Our target is an acylphosphatase from the PVC group of bacteria, possibly just one domain of the protein. The site is a patch where two helices and a short loop bring hydrophobic and acidic side chains together.

Here is the target: MKLCRSAVNRYKHEMVSEEMKRLHIVFSGRVQGVGFRYAICQIAEPFDVTGFVRNLWDGDVEIVAEGAQQVLADFLIAVRDSRLARYVTGEQLSWGSAAGEYNEFGIAY

And here is our starting binder, a nanobody: QVQLVESGGGLVQAGGSLRLSCAASGSVSSSDSMGWYRQAPGKQRELVAAINGRGSTWYADSVKGRFTLSRDNAKNTVYLQMNSLKPEDTAVYYCNVLGRSKYWGQGTQVTVSS

Predicted complex (target, then binder):
Amino acid sequence: MKLCRSAVNRYKHEMVSEEMKRLHIVFSGRVQGVGFRYAICQIAEPFDVTGFVRNLWDGDVEIVAEGAQQVLADFLIAVRDSRLARYVTGEQLSWGSAAGEYNEFGIAY
Amino acid sequence: QVQLVESGGGLVQAGGSLRLSCAASGSVSSSDSMGWYRQAPGKQRELVAAINGRGSTWYADSVKGRFTLSRDNAKNTVYLQMNSLKPEDTAVYYCNVLGRSKYWGQGTQVTVSS
């Protein structure tokens, strides 16, 4: 039987004694139509992050991720170290406070 | 409180193998994501592998295909099998719960000689 989403979120909130952050990334380059969003979701799976990845109208890809600061830093390194790096020509990155807006990490539209 | 005990390091020739273990206790559950990090002298600690509670893994490109991370939830232990070791793998290896930055164990030294 699958665990209730609220139970999983409650456990993650107990671990939030660390400062929770929001990472916003916009990748430019040949980033649409190459499996980029799917690969980001695969990379995110073992990290305790919530949020989304989506295609933007202008051809860029947007990631929003919330989690502990160290987890987000490690997630960003994992993305930069991945096979996706060869498609990226530019990256815009900003950090902020988490608002607790997401329960999972997935593709948004 | 989390307690983490790393073991299995040692001196090995290039091309050799080692298996690291991380015994976790205290406030660590089988649903926690765990990672192995390494730190060479004068460098920042870097994540080399991660595994979630369901066994899904991630590896840094520098170790992909050579390192395998697994977990035994009954023993609350994670293992890092390191094959085809290279001198650049020389470091102190640490495990931790992802998202926890305050506590680190003593680590286990891995030295790969050419």

Numbering runs sequentially along each chain, not by an antibody scheme. Every structure and every effect on binding comes from computation, not measurement.

At the outset, the binder's S33 hydrogen-bonds to the target's P46 backbone and D48, its N52 and S56 to target E45, its Y37 to target D74, and its S101 to target E18. The binder's L47, W58 and L98 gather around the target's F47. Substitutions are always in the binder, and we compare each mutant with the reference, the best design so far.

We begin with S29→D + L98→G. S29, in CDR1, has no lasting contact, while L98, in CDR3, rests on the target's F47. If this pair is applied, predicted binding goes down. No reliable pose emerges. Glycine removes a hydrophobic side chain and loosens the loop, which may matter, but we cannot separate the two substitutions.

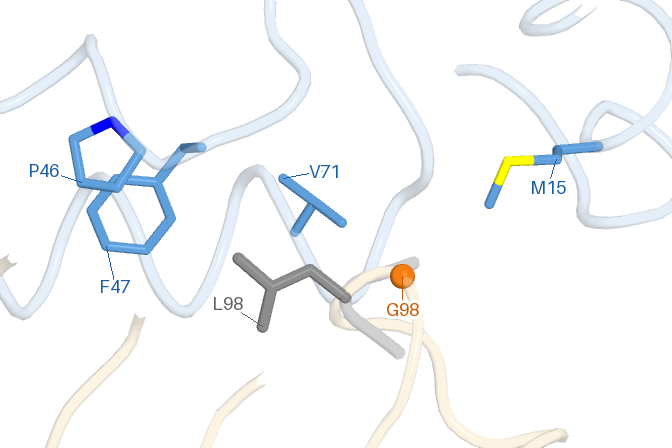
L98→G overlaid on the earlier pose near target P46, F47 and V71, with the old side chain gray, the new one orange and target residues blue. Throughout, dashed lines are the polar contacts of just the one model drawn; the discussion ignores those that don't recur across predictions.

Now take L98→P alone, replacing that same leucine on target F47. With this modification, predicted affinity rises, and the mutant becomes the reference. The pose shifts: P98 lies against target Q70 and V71, the binder's A50 meets F47, and its W58 reaches D81, although S101 loses its bond to E18. Proline probably stiffens CDR3 while still offering a nonpolar surface.

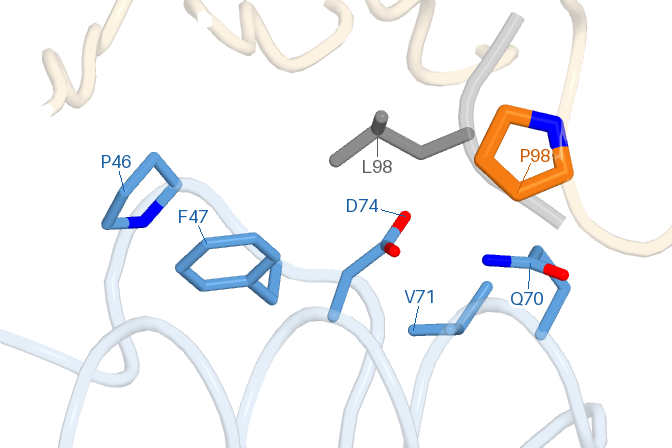
L98→P with target F47, Q70, V71 and D74.

Next comes S56→V + G99→P. S56, in CDR2, now sits against target E45 and P46, and G99 grazes several target residues, including A68 and V71. Given these substitutions, predicted binding drops sharply. The binder has no convincing placement. A second consecutive proline may overconstrain CDR3, or the branched valine may crowd CDR2.

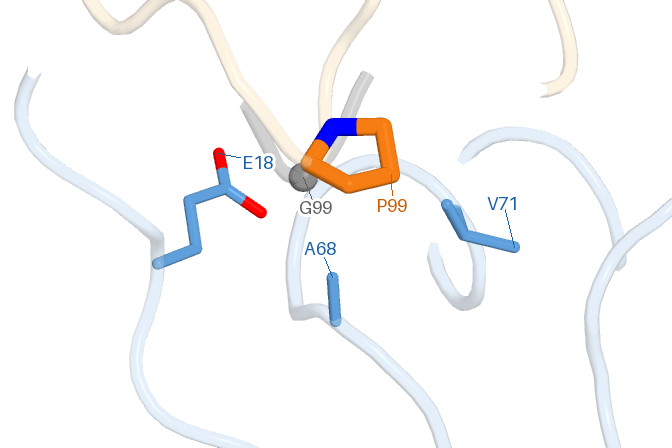
G99→P overlaid on the earlier pose beside target E18, A68 and V71.

Consider G99→A + R100→K, where the glycine is as before and the arginine skims target M15, V16 and S17. If we apply both, predicted binding goes up greatly, and this is our new reference. The pose shifts again, with A99 lightly touching target D48, A68 and V71, and K100 making no steady contact. The binder's D32 also comes near target D48, a like charge. Alanine may steady the loop with little added bulk, though the contacts hardly explain so large a gain.

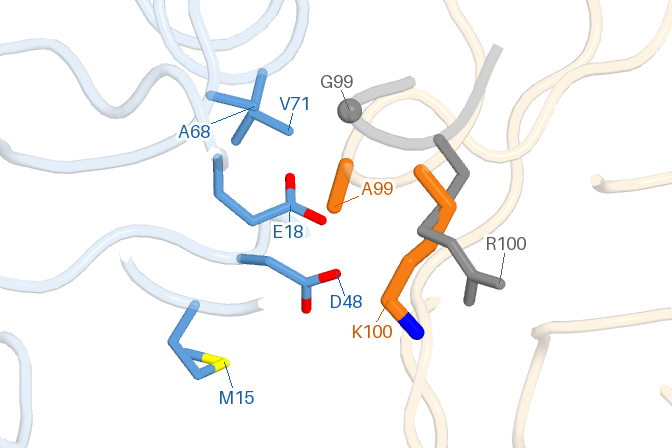
G99→A + R100→K with target M15, E18, D48, A68 and V71.

In CDR2 we have N52→L + W58→F. N52 hydrogen-bonds to the target's E45 backbone and touches P46, while W58 covers target P46, F47, A78 and D81. Through this change, computed affinity falls steeply. No dependable pose remains, plausibly because leucine cannot make the hydrogen bond and phenylalanine covers less surface.

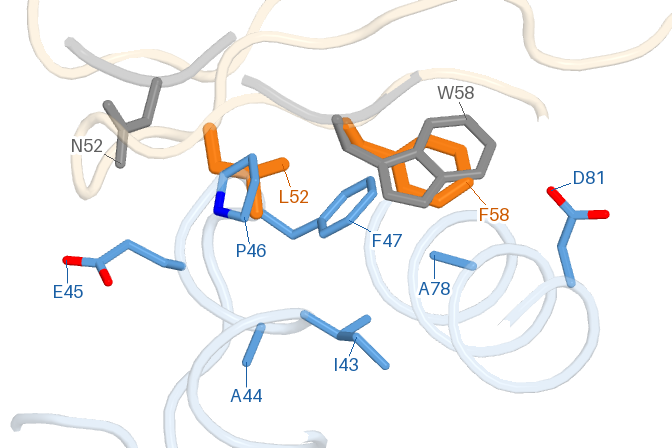
N52→L + W58→F overlaid on the earlier pose near target E45, P46, F47 and A78.

S33→I + W58→V pairs that tryptophan with the CDR1 serine, which hydrogen-bonds to the target's P46 backbone and D48. Binding, given this pair, is predicted to drop a long way. The binder takes a different pose, where both new residues touch only target P46. Losing a polar anchor and a broad ring together seems to undo the original fit.

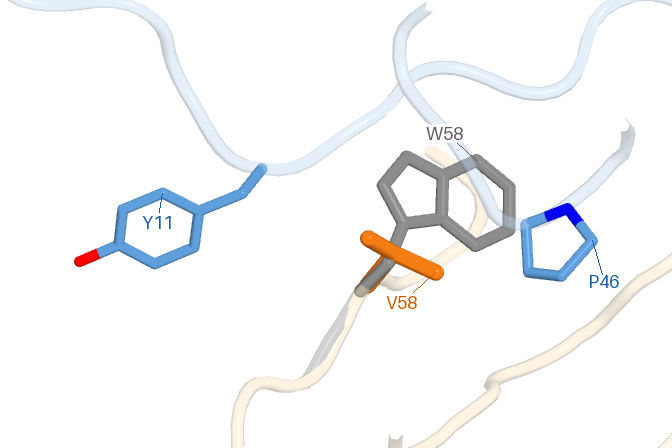
W58→V near target Y11 and P46, with the old binder laid onto the new pose.

S33→W + W58→F changes the same serine and tryptophan, both seated on the target's P46–D48 loop. If it is applied, expected binding goes far down. There is no trustworthy pose, and tryptophan may simply be too large for the serine's place. Every mutant replacing W58 also changes a hydrogen-bonding residue, so its own share is uncertain.

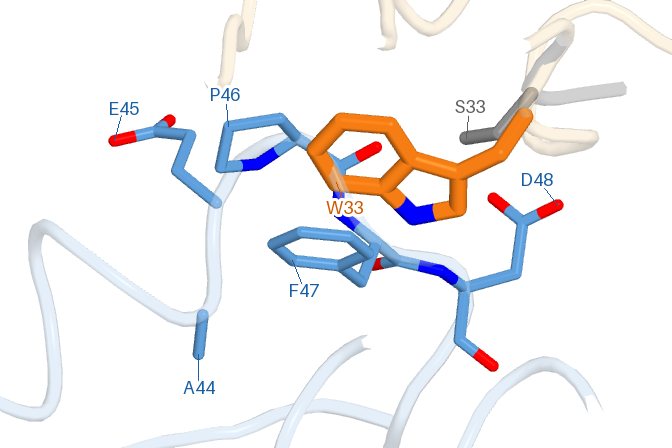
S33→W overlaid on the earlier pose beside target P46, F47 and D48.

Then there is D32→Y + A99→H. D32 sits near the like-charged target D48, and A99 brushes D48, A68 and V71. With the binder modified this way, predicted affinity falls heavily. The complex has no clear arrangement. Any relief from charge repulsion is perhaps outweighed by fitting two rings into tight quarters.

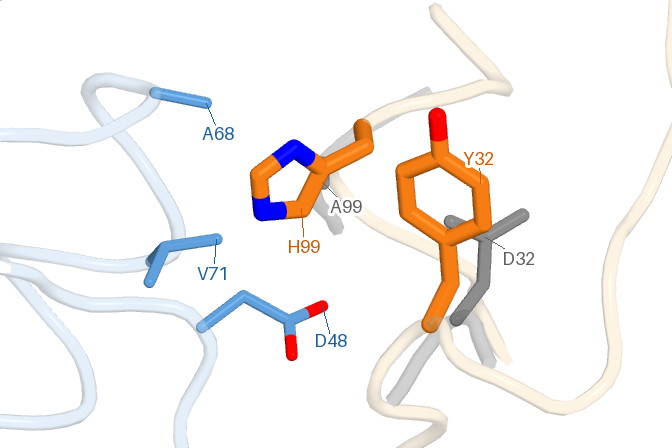
D32→Y + A99→H overlaid on the earlier pose near target D48, A68 and V71.

N52→F + T57→M replaces the asparagine bonded to the target's E45 backbone and a threonine that just grazes target P46. Given these, modelled binding drops sharply. Again we get no reliable pose. Both hydrophobic replacements of N52 give up its hydrogen bond, a plausible common cause, though neither comes alone.

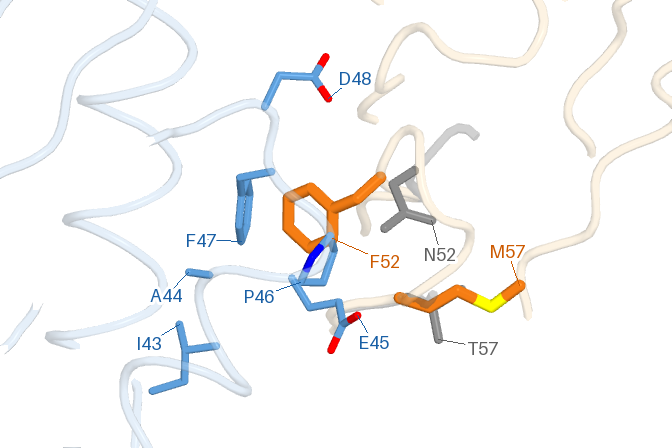
N52→F + T57→M overlaid on the earlier pose near target E45, P46 and F47.

Now S56→A + K100→R. In the current pose S56 only brushes target E45 and P46, and K100 has no steady partner. If both are applied, predicted binding goes up, and we carry them forward. A56 settles against target E45 and A99 against D48, while the binder's W58 and D61 lose contact with D81. The restored arginine has no steady partner either. A snugger methyl group may help, as may parting the two aspartates, but neither substitution is isolated.

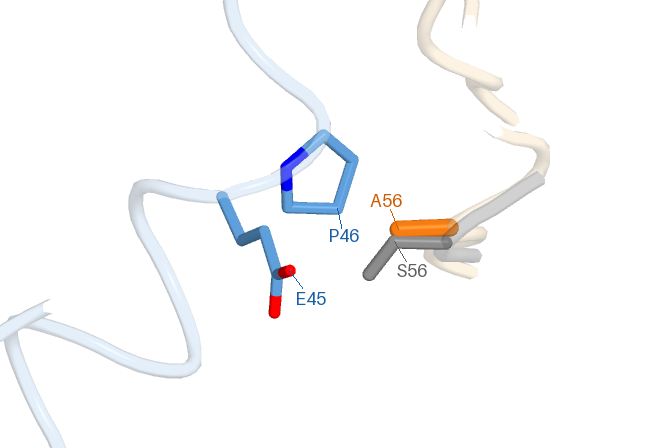
S56→A with target E45 and P46.

In T57→I + A99→L, the threonine lightly touches target P46 and the alanine now rests on target D48. Through these substitutions, computed affinity falls a great deal. No convincing pose is found. As with histidine, the larger side chain at 99 may not fit.

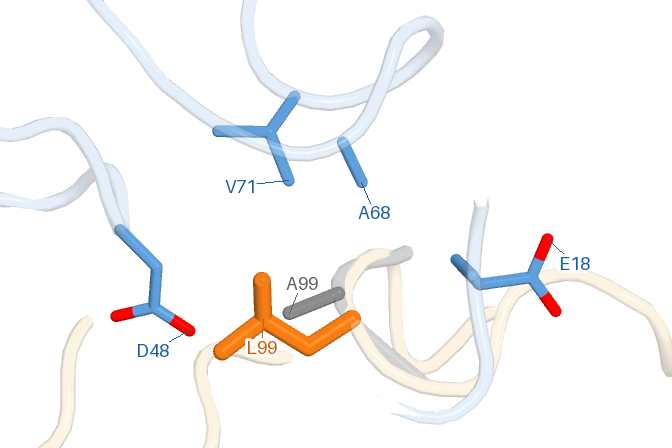
A99→L overlaid on the earlier pose beside target D48, A68 and V71.

P98→F replaces the proline lying on target Q70 and V71. Given this substitution, predicted binding drops. Phenylalanine reaches target F47 and V71, but the binder's A50, W58 and A99 lose contacts with F47, P46 and D48, respectively. The compact proline apparently lets its neighbours seat better than a larger hydrophobic residue does.

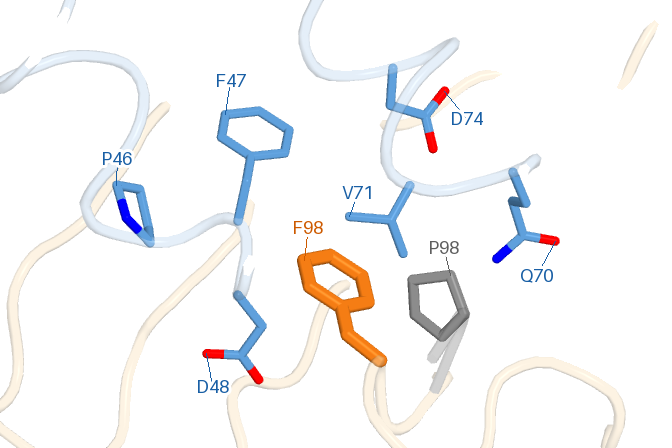
P98→F with target F47, Q70 and V71.

Back in CDR2, I51→Y + R54→W changes an isoleucine that skims target P46 and an arginine with no lasting contact. If we apply it, predicted binding goes down sharply. The pose is different: Y51 has no steady partner, while W54 lies on target A39 and L84 and hydrogen-bonds to Q42 and the R83 backbone. These new contacts evidently do not make up for the original arrangement.

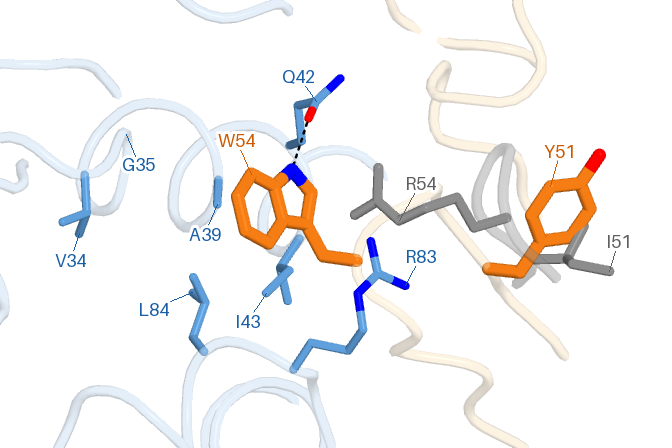
I51→Y + R54→W near target A39, Q42, R83 and L84, with the old binder laid onto the new pose.

S101→H alters a CDR3 serine that no longer has a steady contact. With this modification, expected affinity falls. Histidine just grazes target Q70, the binder's W58 and D61 return to D81, and A99 loses its hold on D48. The extra bulk may nudge the binder off its better seating.

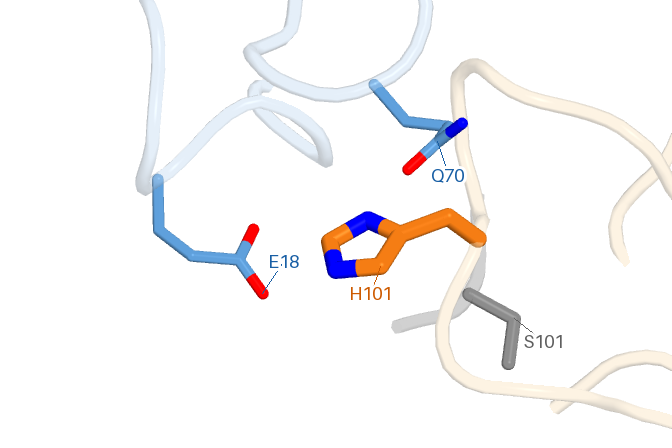
S101→H with target E18 and Q70.

P98→S + R100→N replaces the proline on target Q70 and V71 and the unpartnered arginine. Binding, given both, is predicted to drop steeply. No dependable pose appears. The loop loses rigidity and positive charge at once, and either could be responsible.

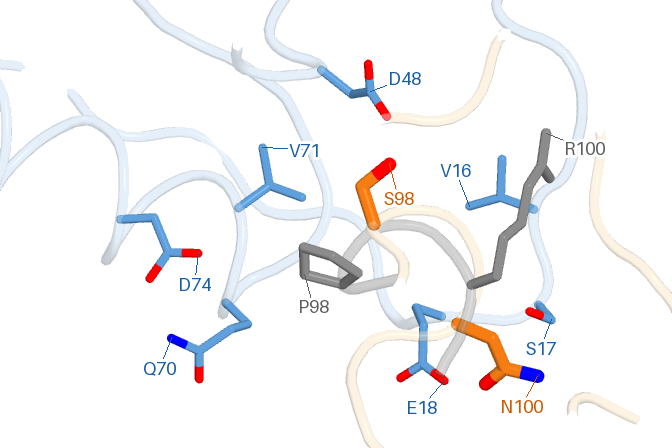
P98→S + R100→N overlaid on the earlier pose near target E18, Q70 and V71.

Take D32→E + R100→Y, changing the aspartate near target D48 and that same arginine. If these are applied, computed binding goes far down. E32 remains near D48, Y100 finds no steady partner, and A99 loses its contact with D48. The binder's D61 also approaches target D81. Removing a positive charge may make these acidic encounters harder to bear.

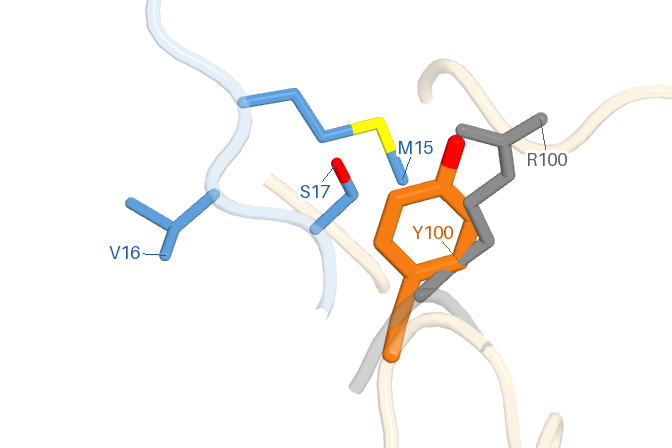
R100→Y near target M15, V16 and S17, with the old binder laid onto the new pose.

S101→E returns to the serine without a lasting contact. Through this substitution, predicted affinity falls markedly. Yet glutamate lies against target Q70 and hydrogen-bonds to its backbone, while the binder's D61 again nears D81. Added bulk and negative charge beside an acidic surface probably cost more than the bond earns.

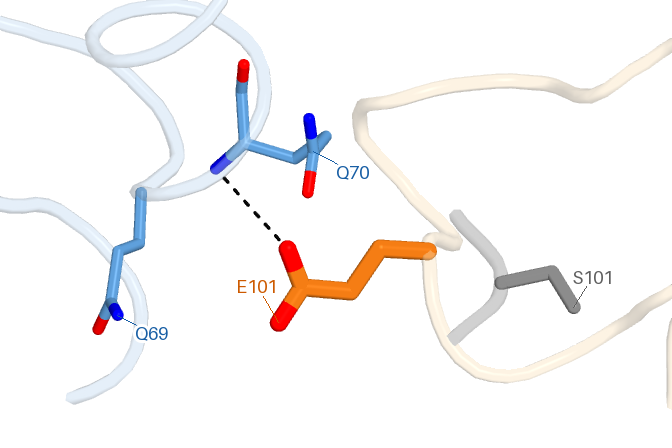
S101→E near target Q69 and Q70, with the old binder laid onto the new pose.

R100→F changes only the arginine, which has no steady partner. Given this substitution, predicted binding drops sharply. Phenylalanine merely brushes target S17, and the binder's L47 and A99 lose contacts with F47 and D48. So position 100 matters even without direct contact, perhaps through long-range attraction, which lysine could also supply.

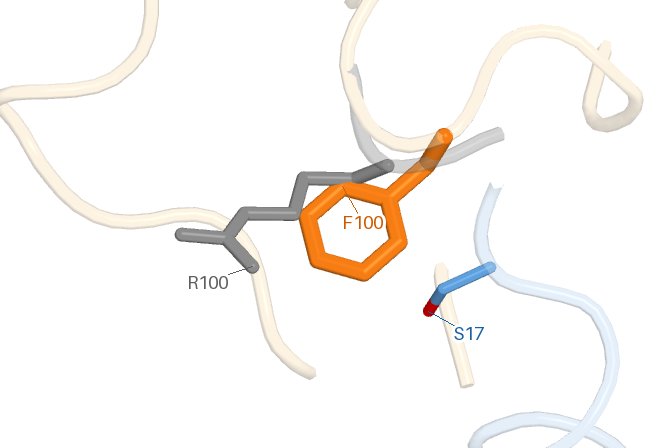
R100→F near target S17, with the old binder laid onto the new pose.

A99→T + R100→G replaces the alanine on target D48 together with that arginine. If it is applied, predicted binding goes down a long way. No reliable pose results, consistent with crowding at 99, lost charge at 100, or both.

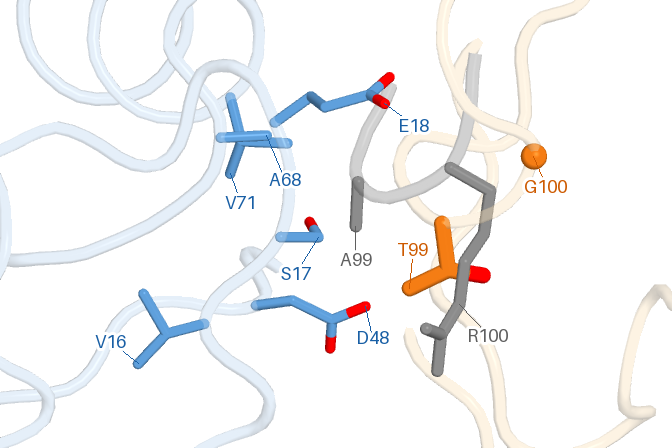
A99→T + R100→G with target E18, D48, A68 and V71.

The best design overall therefore carries S56→A + L98→P + G99→A. It is predicted to bind far better than the start, with a confidently modelled interface.

Here is its sequence: QVQLVESGGGLVQAGGSLRLSCAASGSVSSSDSMGWYRQAPGKQRELVAAINGRGATWYADSVKGRFTLSRDNAKNTVYLQMNSLKPEDTAVYYCNVPARSKYWGQGTQVTVSS

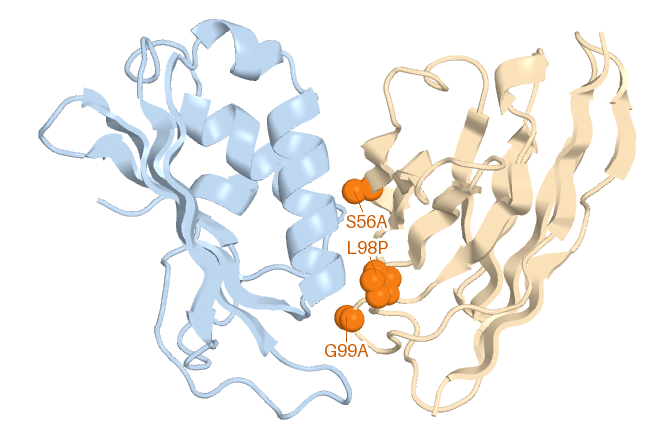
The final complex, with the target pale blue, the binder pale orange and side chains that differ from the start as orange spheres.

So what does this target want? The predictions favor hydrogen bonds from the binder's S33 to the target's P46 backbone and D48, from N52 to the E45 backbone, and from Y37 to D74. They favor hydrophobic cover around target F47 from the binder's L47, A50 and W58, although Y37, L47 and A50 are never varied here. Compact residues complete the fit: alanine at 56 against target E45, proline at 98 against Q70 and V71, and alanine at 99 against D48. Position 100 does best with a positive charge, and 101 with its small serine. The predictions disfavor extra bulk or acid in CDR3 and, more tentatively, hydrophobic replacements at 33 and 52 or a smaller side chain at 58.